Side chains at the interface of a minibinder and an Fe2OG dioxygenase domain

A leucine on a proline-rich loop is the landmark of this site on the target, an Fe2OG dioxygenase domain-containing protein from Pentapetalae. The starting design, a 78-residue minibinder, gathers nonpolar side chains around it. None of the binders here has been made or tested, and all structures and binding effects are computed.

Target sequence: MLLQIHPGPNFCRRSTIEAFARTAATLAQSIAEILALHLGVKTRFFAENCAASSSYLRMNRYPPCPLSSLVYGIVPHTDSDFLTILHQDQIGGLQFKKNGSWLSLRPNPDALIISIGDLFQVIFNQMELQSDARLAYNLSIEHRVAAPREVERFTVAYFYCPSDDAVVQSCGKPAMYRKFSFREYRQQIQKDVEATGDKVGLSRFLI

Starting binder sequence: MVKFRLISFRKVIGLKSPKDDDYYLNLEDVKTGGIHTYKIPKDDISEEEKKYAEENQGKDIYIDENGKIMTPEDLAKQ

In silico complex, binder last:
């Protein structure tokens, strides 16, 4: 598991972070298997391809900014994982894009936020190939983080990922995306960020 | 008005449409050390602002409450 710590983490106690990581890992696998079961996808796929060492934890501190309505802590993006489990404090700033509009999520520090990433969208696409292909395409939700106005914001996120050699593909036909290894996906993202300044993502893999 | 160290200024290319092009300023708030990104659509940034930002990477700049990148001429009119 890769751990990333940002400067000034008053909440970064190792034993608490490790307990969160263990709980998040178990929860992520359970959720992925439940979703796969409901979609008719082989649940063994995640057990076979998502070793604990493949996933990582990120801790973020978002300092306040007087221009909070203009600046981001994180610009709009999608996650390049299967799913993300997020714990946030009460400050807020997470926004999700839905139907062309940005919606603010009301913060609740007693709740975990679970969001679907790009890799799950590839798998799910097999289960909605007909008129629902656009729904599968929209499962990897675009989100951003606004800078807080007055008080710093803290989050801890667990990114549920496969091993680099894992092959991600649609299980049925016709597939919307060509198959790829997770290593290939990360490398394509890096190439696109270097060339264009931003992630392109799954559109590079459309058939 | 807030004083930032302009870490970088870059164009982000919109692969789906040229109207998706944006400009990103990576900013360090000189008062707090906080790192922020200011994303400006290409139609909302003037040529004067682009030139000033390009020329002042690694230096301190000011941005007002409306998001205007303040040139020395703008500051002198205060």
């Amino acid at each position: 598991m890769l751990l990333q710590i940002h400067p000034g983490p008053n909440f970064c106690r190792r034993s608490t972070i490790e307990a969160f990581a263990r709980t998040a890992a178990t929860l992520a696998q359970s959720i992925a298997e439940i979703l796969a079961l409901h979609l008719g996808v082989k649940t063994r796929f995640f057990a076979e391809n998502c070793a604990a060492s493949s996933s990582y934890l990120r801790m973020n501190r978002y300092p306040p900014c007087p221009l909070s309505s203009l600046v981001y802590g994180i610009v709009p993006h999608t996650d390049s994982d299967f799913l993300t489990i997020l714990h946030q404090d009460q400050i807020g700033g997470l926004q999700f894009k839905k139907n062309g509009s940005w919606l603010s999520l009301r913060p609740n520090p007693d709740a975990l936020i679970i969001s679907i990433g790009d890799l799950f969208q590839v798998i799910f696409n097999q289960m909605e190939l007909q008129s629902d292909a656009r729904l599968a395409y929209n499962l990897s939700i675009e989100h951003r983080v606004a800078a807080p106005r007055e008080v710093e914001r803290f989050t801890v996120a667990y990114f549920y990922c496969p091993s680099d050699d894992a092959v991600v593909q649609s299980c049925g036909k016709p597939a919307m995306y060509r198959k790829f290894s997770f290593r290939e996906y990360r490398q394509q993202i890096q190439k696109d960020v270097e060339a264009t300044g931003d992630k392109v993502g799954l559109s590079r893999f459309l058939i | 008005m807030v004083k930032f160290r302009l870490i970088s200024f870059r164009k982000v290319i919109g692969l789906k449409s040229p109207k998706d092009d944006d400009y990103y300023l990576n900013l360090e708030d000189v008062k707090t050390g906080g790192i922020h990104t200011y994303k400006i659509p290409k139609d909302d940034i003037s040529e004067e602002e682009k030139k000033y930002a390009e020329e002042n990477q690694g230096k301190d700049i000011y941005i007002d409450e409306n998001g205007k990148i303040m040139t020395p001429e703008d500051l002198a009119k205060q």

The landmark is target L67. Nearby, the binder's third strand forms a backbone hydrogen bond with target Y72, while its first strand and the following loop meet a second patch around target T196, G197 and D198. Each mutant is compared with the reference, meaning the best design up to that point.

1. Problem: What does F4I, in the binder's first strand, do? Solution: It is predicted to impair binding severely. Binder F4 rests against target C65 and L67, whereas the mutant cannot be placed on the target with confidence. A shorter, branched side chain probably cannot stand in for the flat ring. The starting design remains the reference.

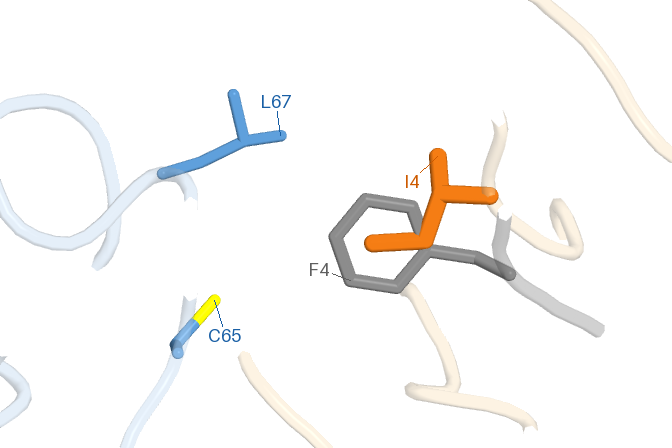
F4I beside target C65 and L67, with the old side chain in gray, the new one in orange and target residues in blue. Here and below, any dashes link polar atoms that lie close in one sampled model; the discussion ignores those that don't recur across predictions.

2. Problem: How does I13T, in the loop after the binder's first strand, compare? Solution: It scores about level with the reference. Binder I13 lies against target T196 and shares a backbone hydrogen bond with it, while the smaller, polar T13 makes no lasting target contact. The contacts do not explain why this loss goes unpenalized. I13 stays.

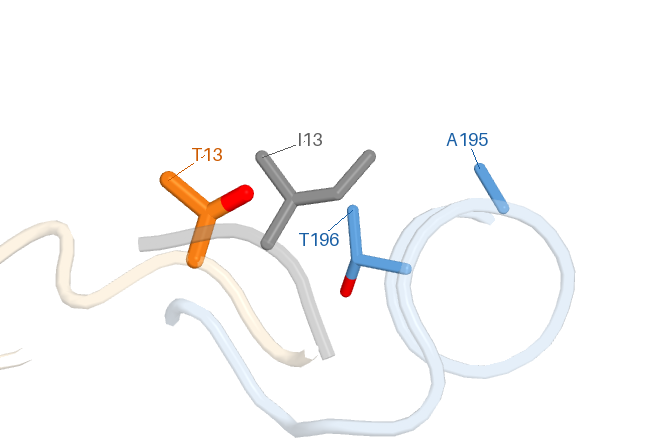
I13T shown with target A195 and T196.

3. Problem: What follows from reversing a charge in the binder's third strand with K39E? Solution: The modelled interaction gets stronger. Lysine and glutamate both lean on target Y72, so the visible changes lie elsewhere: binder R10 gains a salt bridge to target D198, and binder V12 leaves target G197 and D198. The new bridge may contribute, though the contacts of position 39 itself offer no explanation. K39E is carried forward.

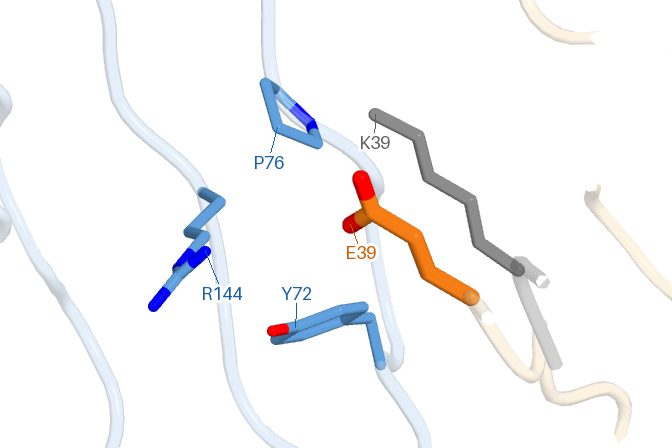
K39E shown with target Y72, P76 and R144.

4. Problem: What if E39D shortens that side chain by one carbon? Solution: This mutant scores below the reference. Aspartate keeps both the negative charge and the contact with target Y72, so charge alone does not account for the preference. Glutamate's extra reach may give a better fit against the ring, and E39 is retained.

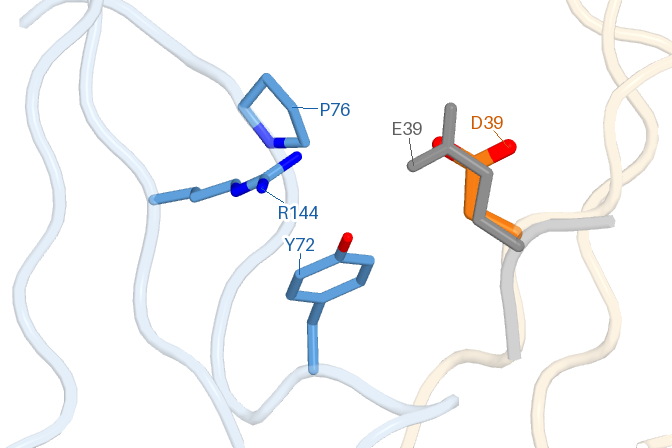
E39D near target Y72, P76 and R144.

5. Problem: How does the target respond to H36W, also in the binder's third strand? Solution: The mutation is predicted to improve binding. Histidine touches target P63, C65 and V71; tryptophan keeps these and extends to Y62, Y72, G73, A147 and P148. Its broad indole ring plausibly fills a largely nonpolar hollow that histidine only partly occupies. Elsewhere, binder T32 meets target P63, binder V12 returns to target D198, and binder I13 regains its backbone bond to target T196. Binder F4 loses target C65, and binder R10 lets go of target G197. H36W joins the reference.

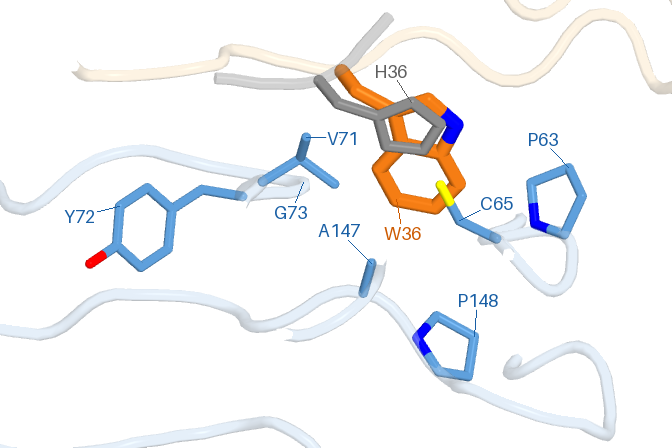
H36W among target P63, C65, V71, Y72, G73, A147 and P148.

6. Problem: What is the effect of Y24R, in the binder's second strand? Solution: It is expected to help. Tyrosine sits against target V75, whereas arginine forms a hydrogen bond to the backbone of target G197 and a salt bridge with D198. A long, positive side chain seems well matched to a backbone carbonyl beside an acid. Binder R10 also bonds to the backbone of target E194 and touches G197 again. The gain comes even though binder V12 loses target D198 and binder E39 now lies near that like charge. Y24R is kept, making the reference K39E+H36W+Y24R.

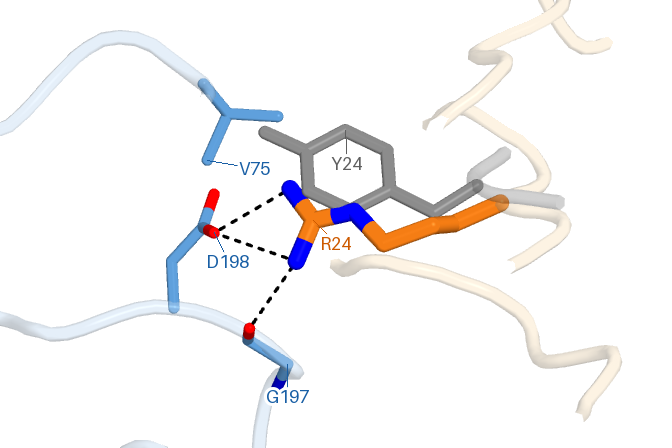
Y24R shown with target V75, G197 and D198.

7. Problem: What happens when Y38E puts an acid in the binder's third strand? Solution: The mutant scores far below the reference. Binder Y38 covers target L70 and V71, and with glutamate no reliable bound arrangement emerges. The likely reason is that a charged group, which is costly to take out of water, replaces a ring suited to these hydrophobic residues. Y38 stays.

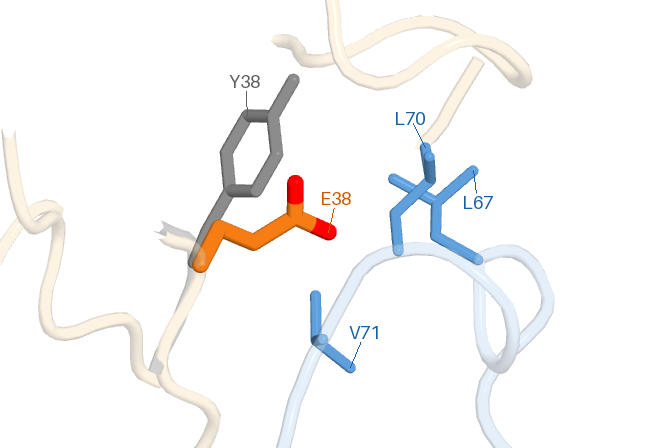
Y38E overlaid on the reference pose, with target L67, L70 and V71.

8. Problem: How does F4W, a larger ring in the binder's first strand, fare? Solution: The modelled interaction gets weaker. In this reference binder F4 touches target L67, and W4 does the same without reaching anything new. Taken with F4I, this suggests a position that needs phenylalanine's particular size and shape. The reference keeps F4.

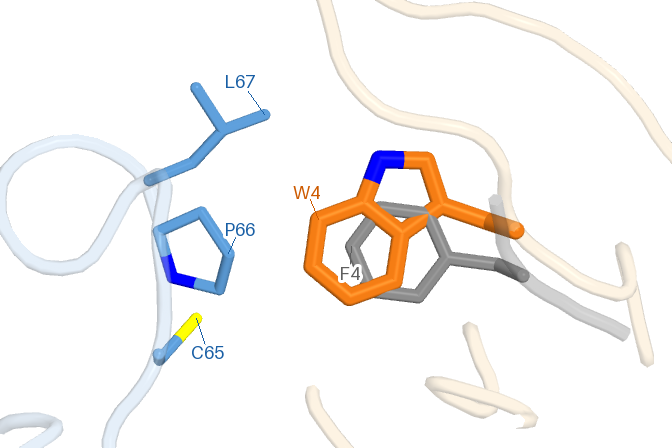
F4W next to target C65, P66 and L67.

9. Problem: What comes of W36I, which trades a ring in the binder's third strand for a branched chain? Solution: It is expected to hurt badly. Tryptophan spans target Y62, P63, C65, V71, G73, A147 and P148, but isoleucine reaches only V71. Binder L15 settles against target V200 and binder E39 is no longer close to target D198, yet neither change makes up the loss. Hydrophobic character without breadth appears insufficient, and W36 remains.

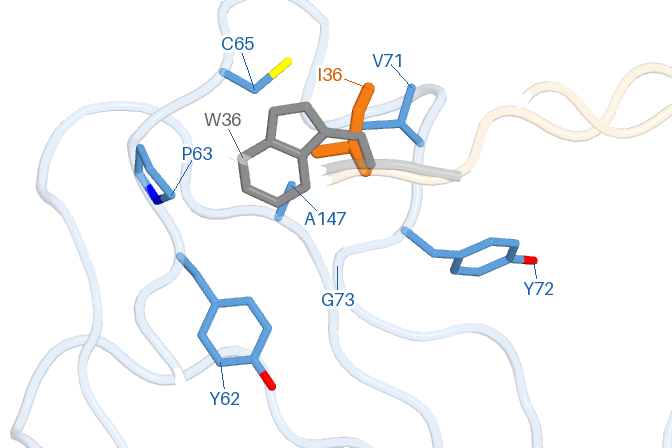
W36I among target Y62, P63, C65, V71, Y72, G73 and A147.

10. Problem: And what of W36F at the same position? Solution: It is predicted to impair binding. Phenylalanine holds on to target C65, V71 and A147 but gives up Y62, P63, G73 and P148, while binder F4 recovers target C65. Histidine, isoleucine and phenylalanine all cover less of this surface than tryptophan, which probably explains why each ranks beneath it. The reference is unchanged.

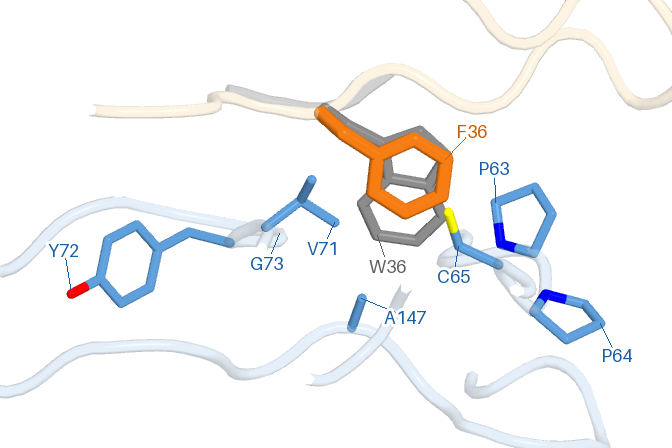
W36F among target P63, P64, C65, V71, Y72, G73 and A147.

11. Problem: Where does L15Y, in the loop after the binder's first strand, rank? Solution: Predicted binding is essentially unchanged. Leucine only grazes target V200, and tyrosine makes fuller contact with it. Added contact does not always bring a benefit, perhaps in this case because it lies at the rim of the interface. L15 is retained.

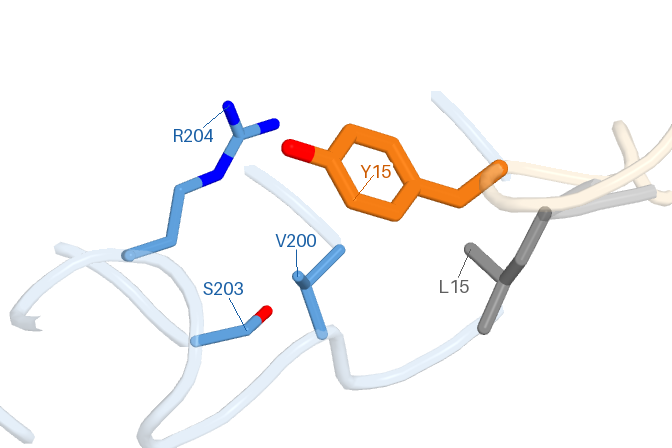
L15Y shown with target V200, S203 and R204.

12. Problem: What does an extra carbon do in V12L, on the binder's first strand? Solution: The modelled interaction stays about as strong. Valine and leucine both rest on target G197, and the longer chain finds no further partner. Either seems adequate against this stretch of backbone, so V12 stays.

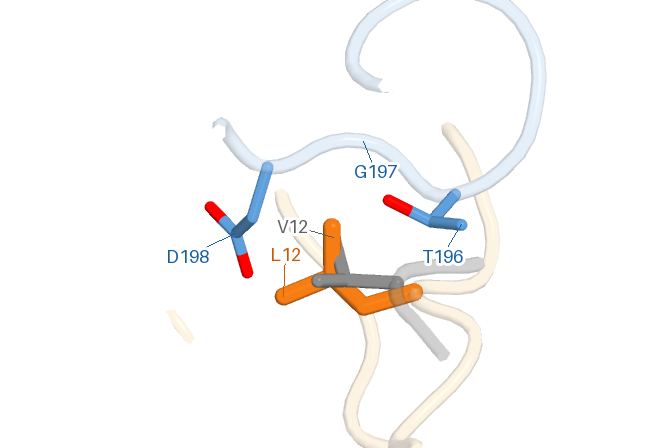
V12L beside target T196, G197 and D198.

13. Problem: How does T32Q, in the loop leading to the binder's third strand, turn out? Solution: It is predicted to impair binding greatly. Binder T32 touches target P63 and hydrogen-bonds through its backbone to target R61, while the glutamine mutant has no dependable placement. Glutamine has the same backbone groups, so the compact threonine may matter by shaping the loop or by fitting a tight space. The mutation is dropped.

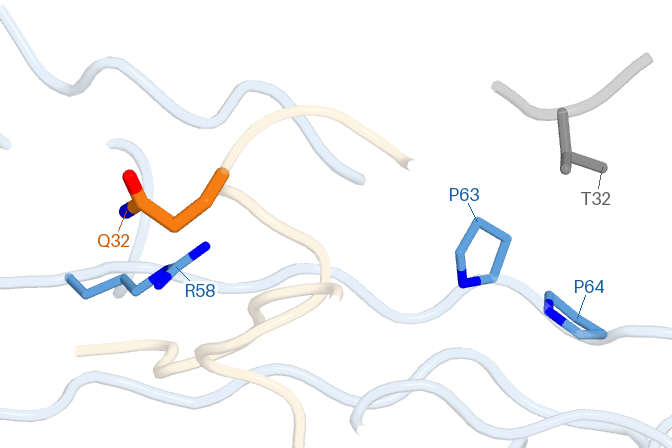
T32Q overlaid on the reference pose, with target R58, P63 and P64.

14. Problem: What results from exchanging one aromatic residue for another with Y38W, in the binder's third strand? Solution: The mutant scores below the reference. Tryptophan lies on target L70 and V71 just as tyrosine does, and binder E39 picks up target V75. These contacts do not explain the decline, although the bulkier ring may fit less comfortably. Y38 is kept.

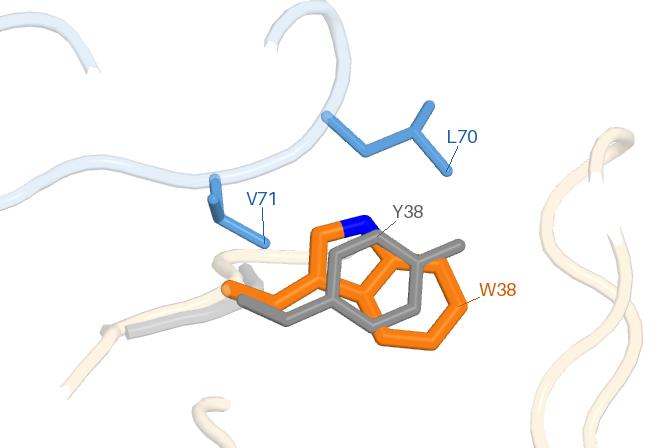
Y38W shown with target L70 and V71.

15. Problem: What does I63S, in the binder's fourth strand, change? Solution: The modelled interaction gets much weaker. Binder I63 joins binder V2 and F4 around target L67, and with serine the binder's position on the target becomes uncertain. A small polar side chain probably opens this hydrophobic cluster, and it may also unsettle the binder's own fold. I63 remains.

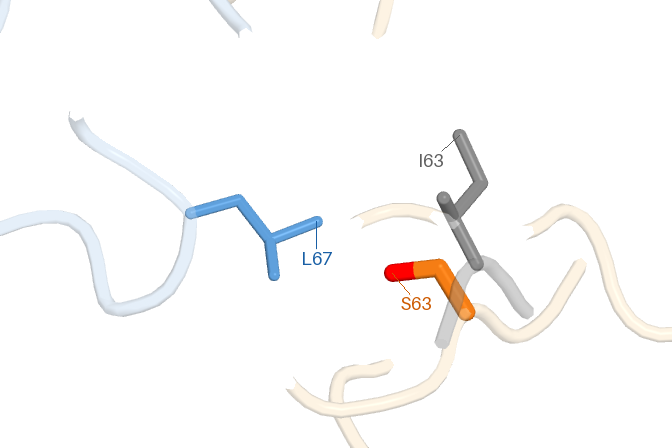
I63S overlaid on the reference pose, with target L67.

16. Problem: How does R24M, a long but uncharged side chain in the binder's second strand, compare? Solution: It is expected to hurt. Methionine merely brushes target G197, forming neither arginine's hydrogen bond to that backbone nor its salt bridge with target D198. Binder W36 regains target Y72, but this does not compensate. Since tyrosine and methionine both fall short, arginine's advantage probably comes from its charged, hydrogen-bonding tip. R24 stays.

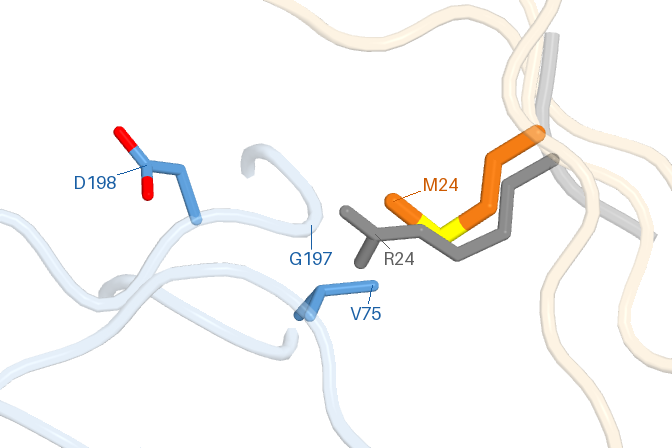
R24M shown with target V75, G197 and D198.

The best design of the series is K39E+H36W+Y24R. It scores far above the starting design, and its interface is predicted with confidence.

Final binder sequence: MVKFRLISFRKVIGLKSPKDDDYRLNLEDVKTGGIWTYEIPKDDISEEEKKYAEENQGKDIYIDENGKIMTPEDLAKQ

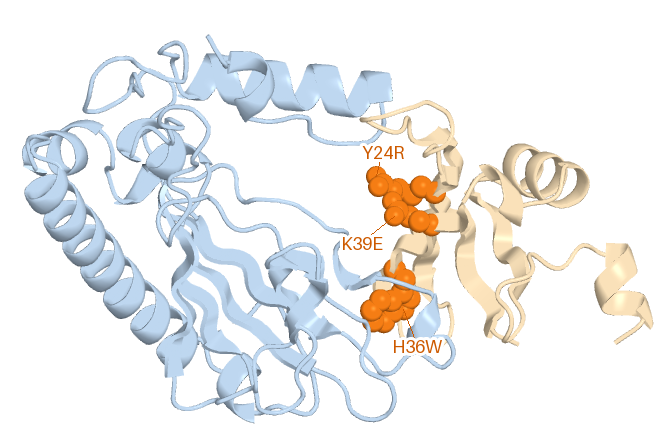
The whole final complex, with the target in pale blue, the binder in pale orange and the side chains of K39E+H36W+Y24R as orange spheres.

The predictions favor a binder that fits nonpolar side chains closely to the target's proline-rich loop and its neighbors. That means tryptophan at binder position 36, spreading from target P63 to P148; tyrosine at 38, over target L70 and V71; and phenylalanine at 4 with isoleucine at 63, against target L67. A compact threonine suits binder position 32, beside target P63. At the second patch they favor arginine at binder position 24, pairing with target D198 and the G197 backbone. Glutamate is preferred at binder position 39, for reasons the contacts leave open.

Binder positions 12, 13 and 15 tolerate the mutations tried, with no clear gain. The changes to avoid are smaller side chains at 36, isoleucine at 4, an acid at 38, serine at 63, glutamine at 32, lysine or aspartate at 39, and loss of the positive charge at 24. Larger rings are no general remedy: tryptophan is predicted to improve binding at 36, where it reaches more of the target, and to impair it at 4 and 38, where it reaches nothing new.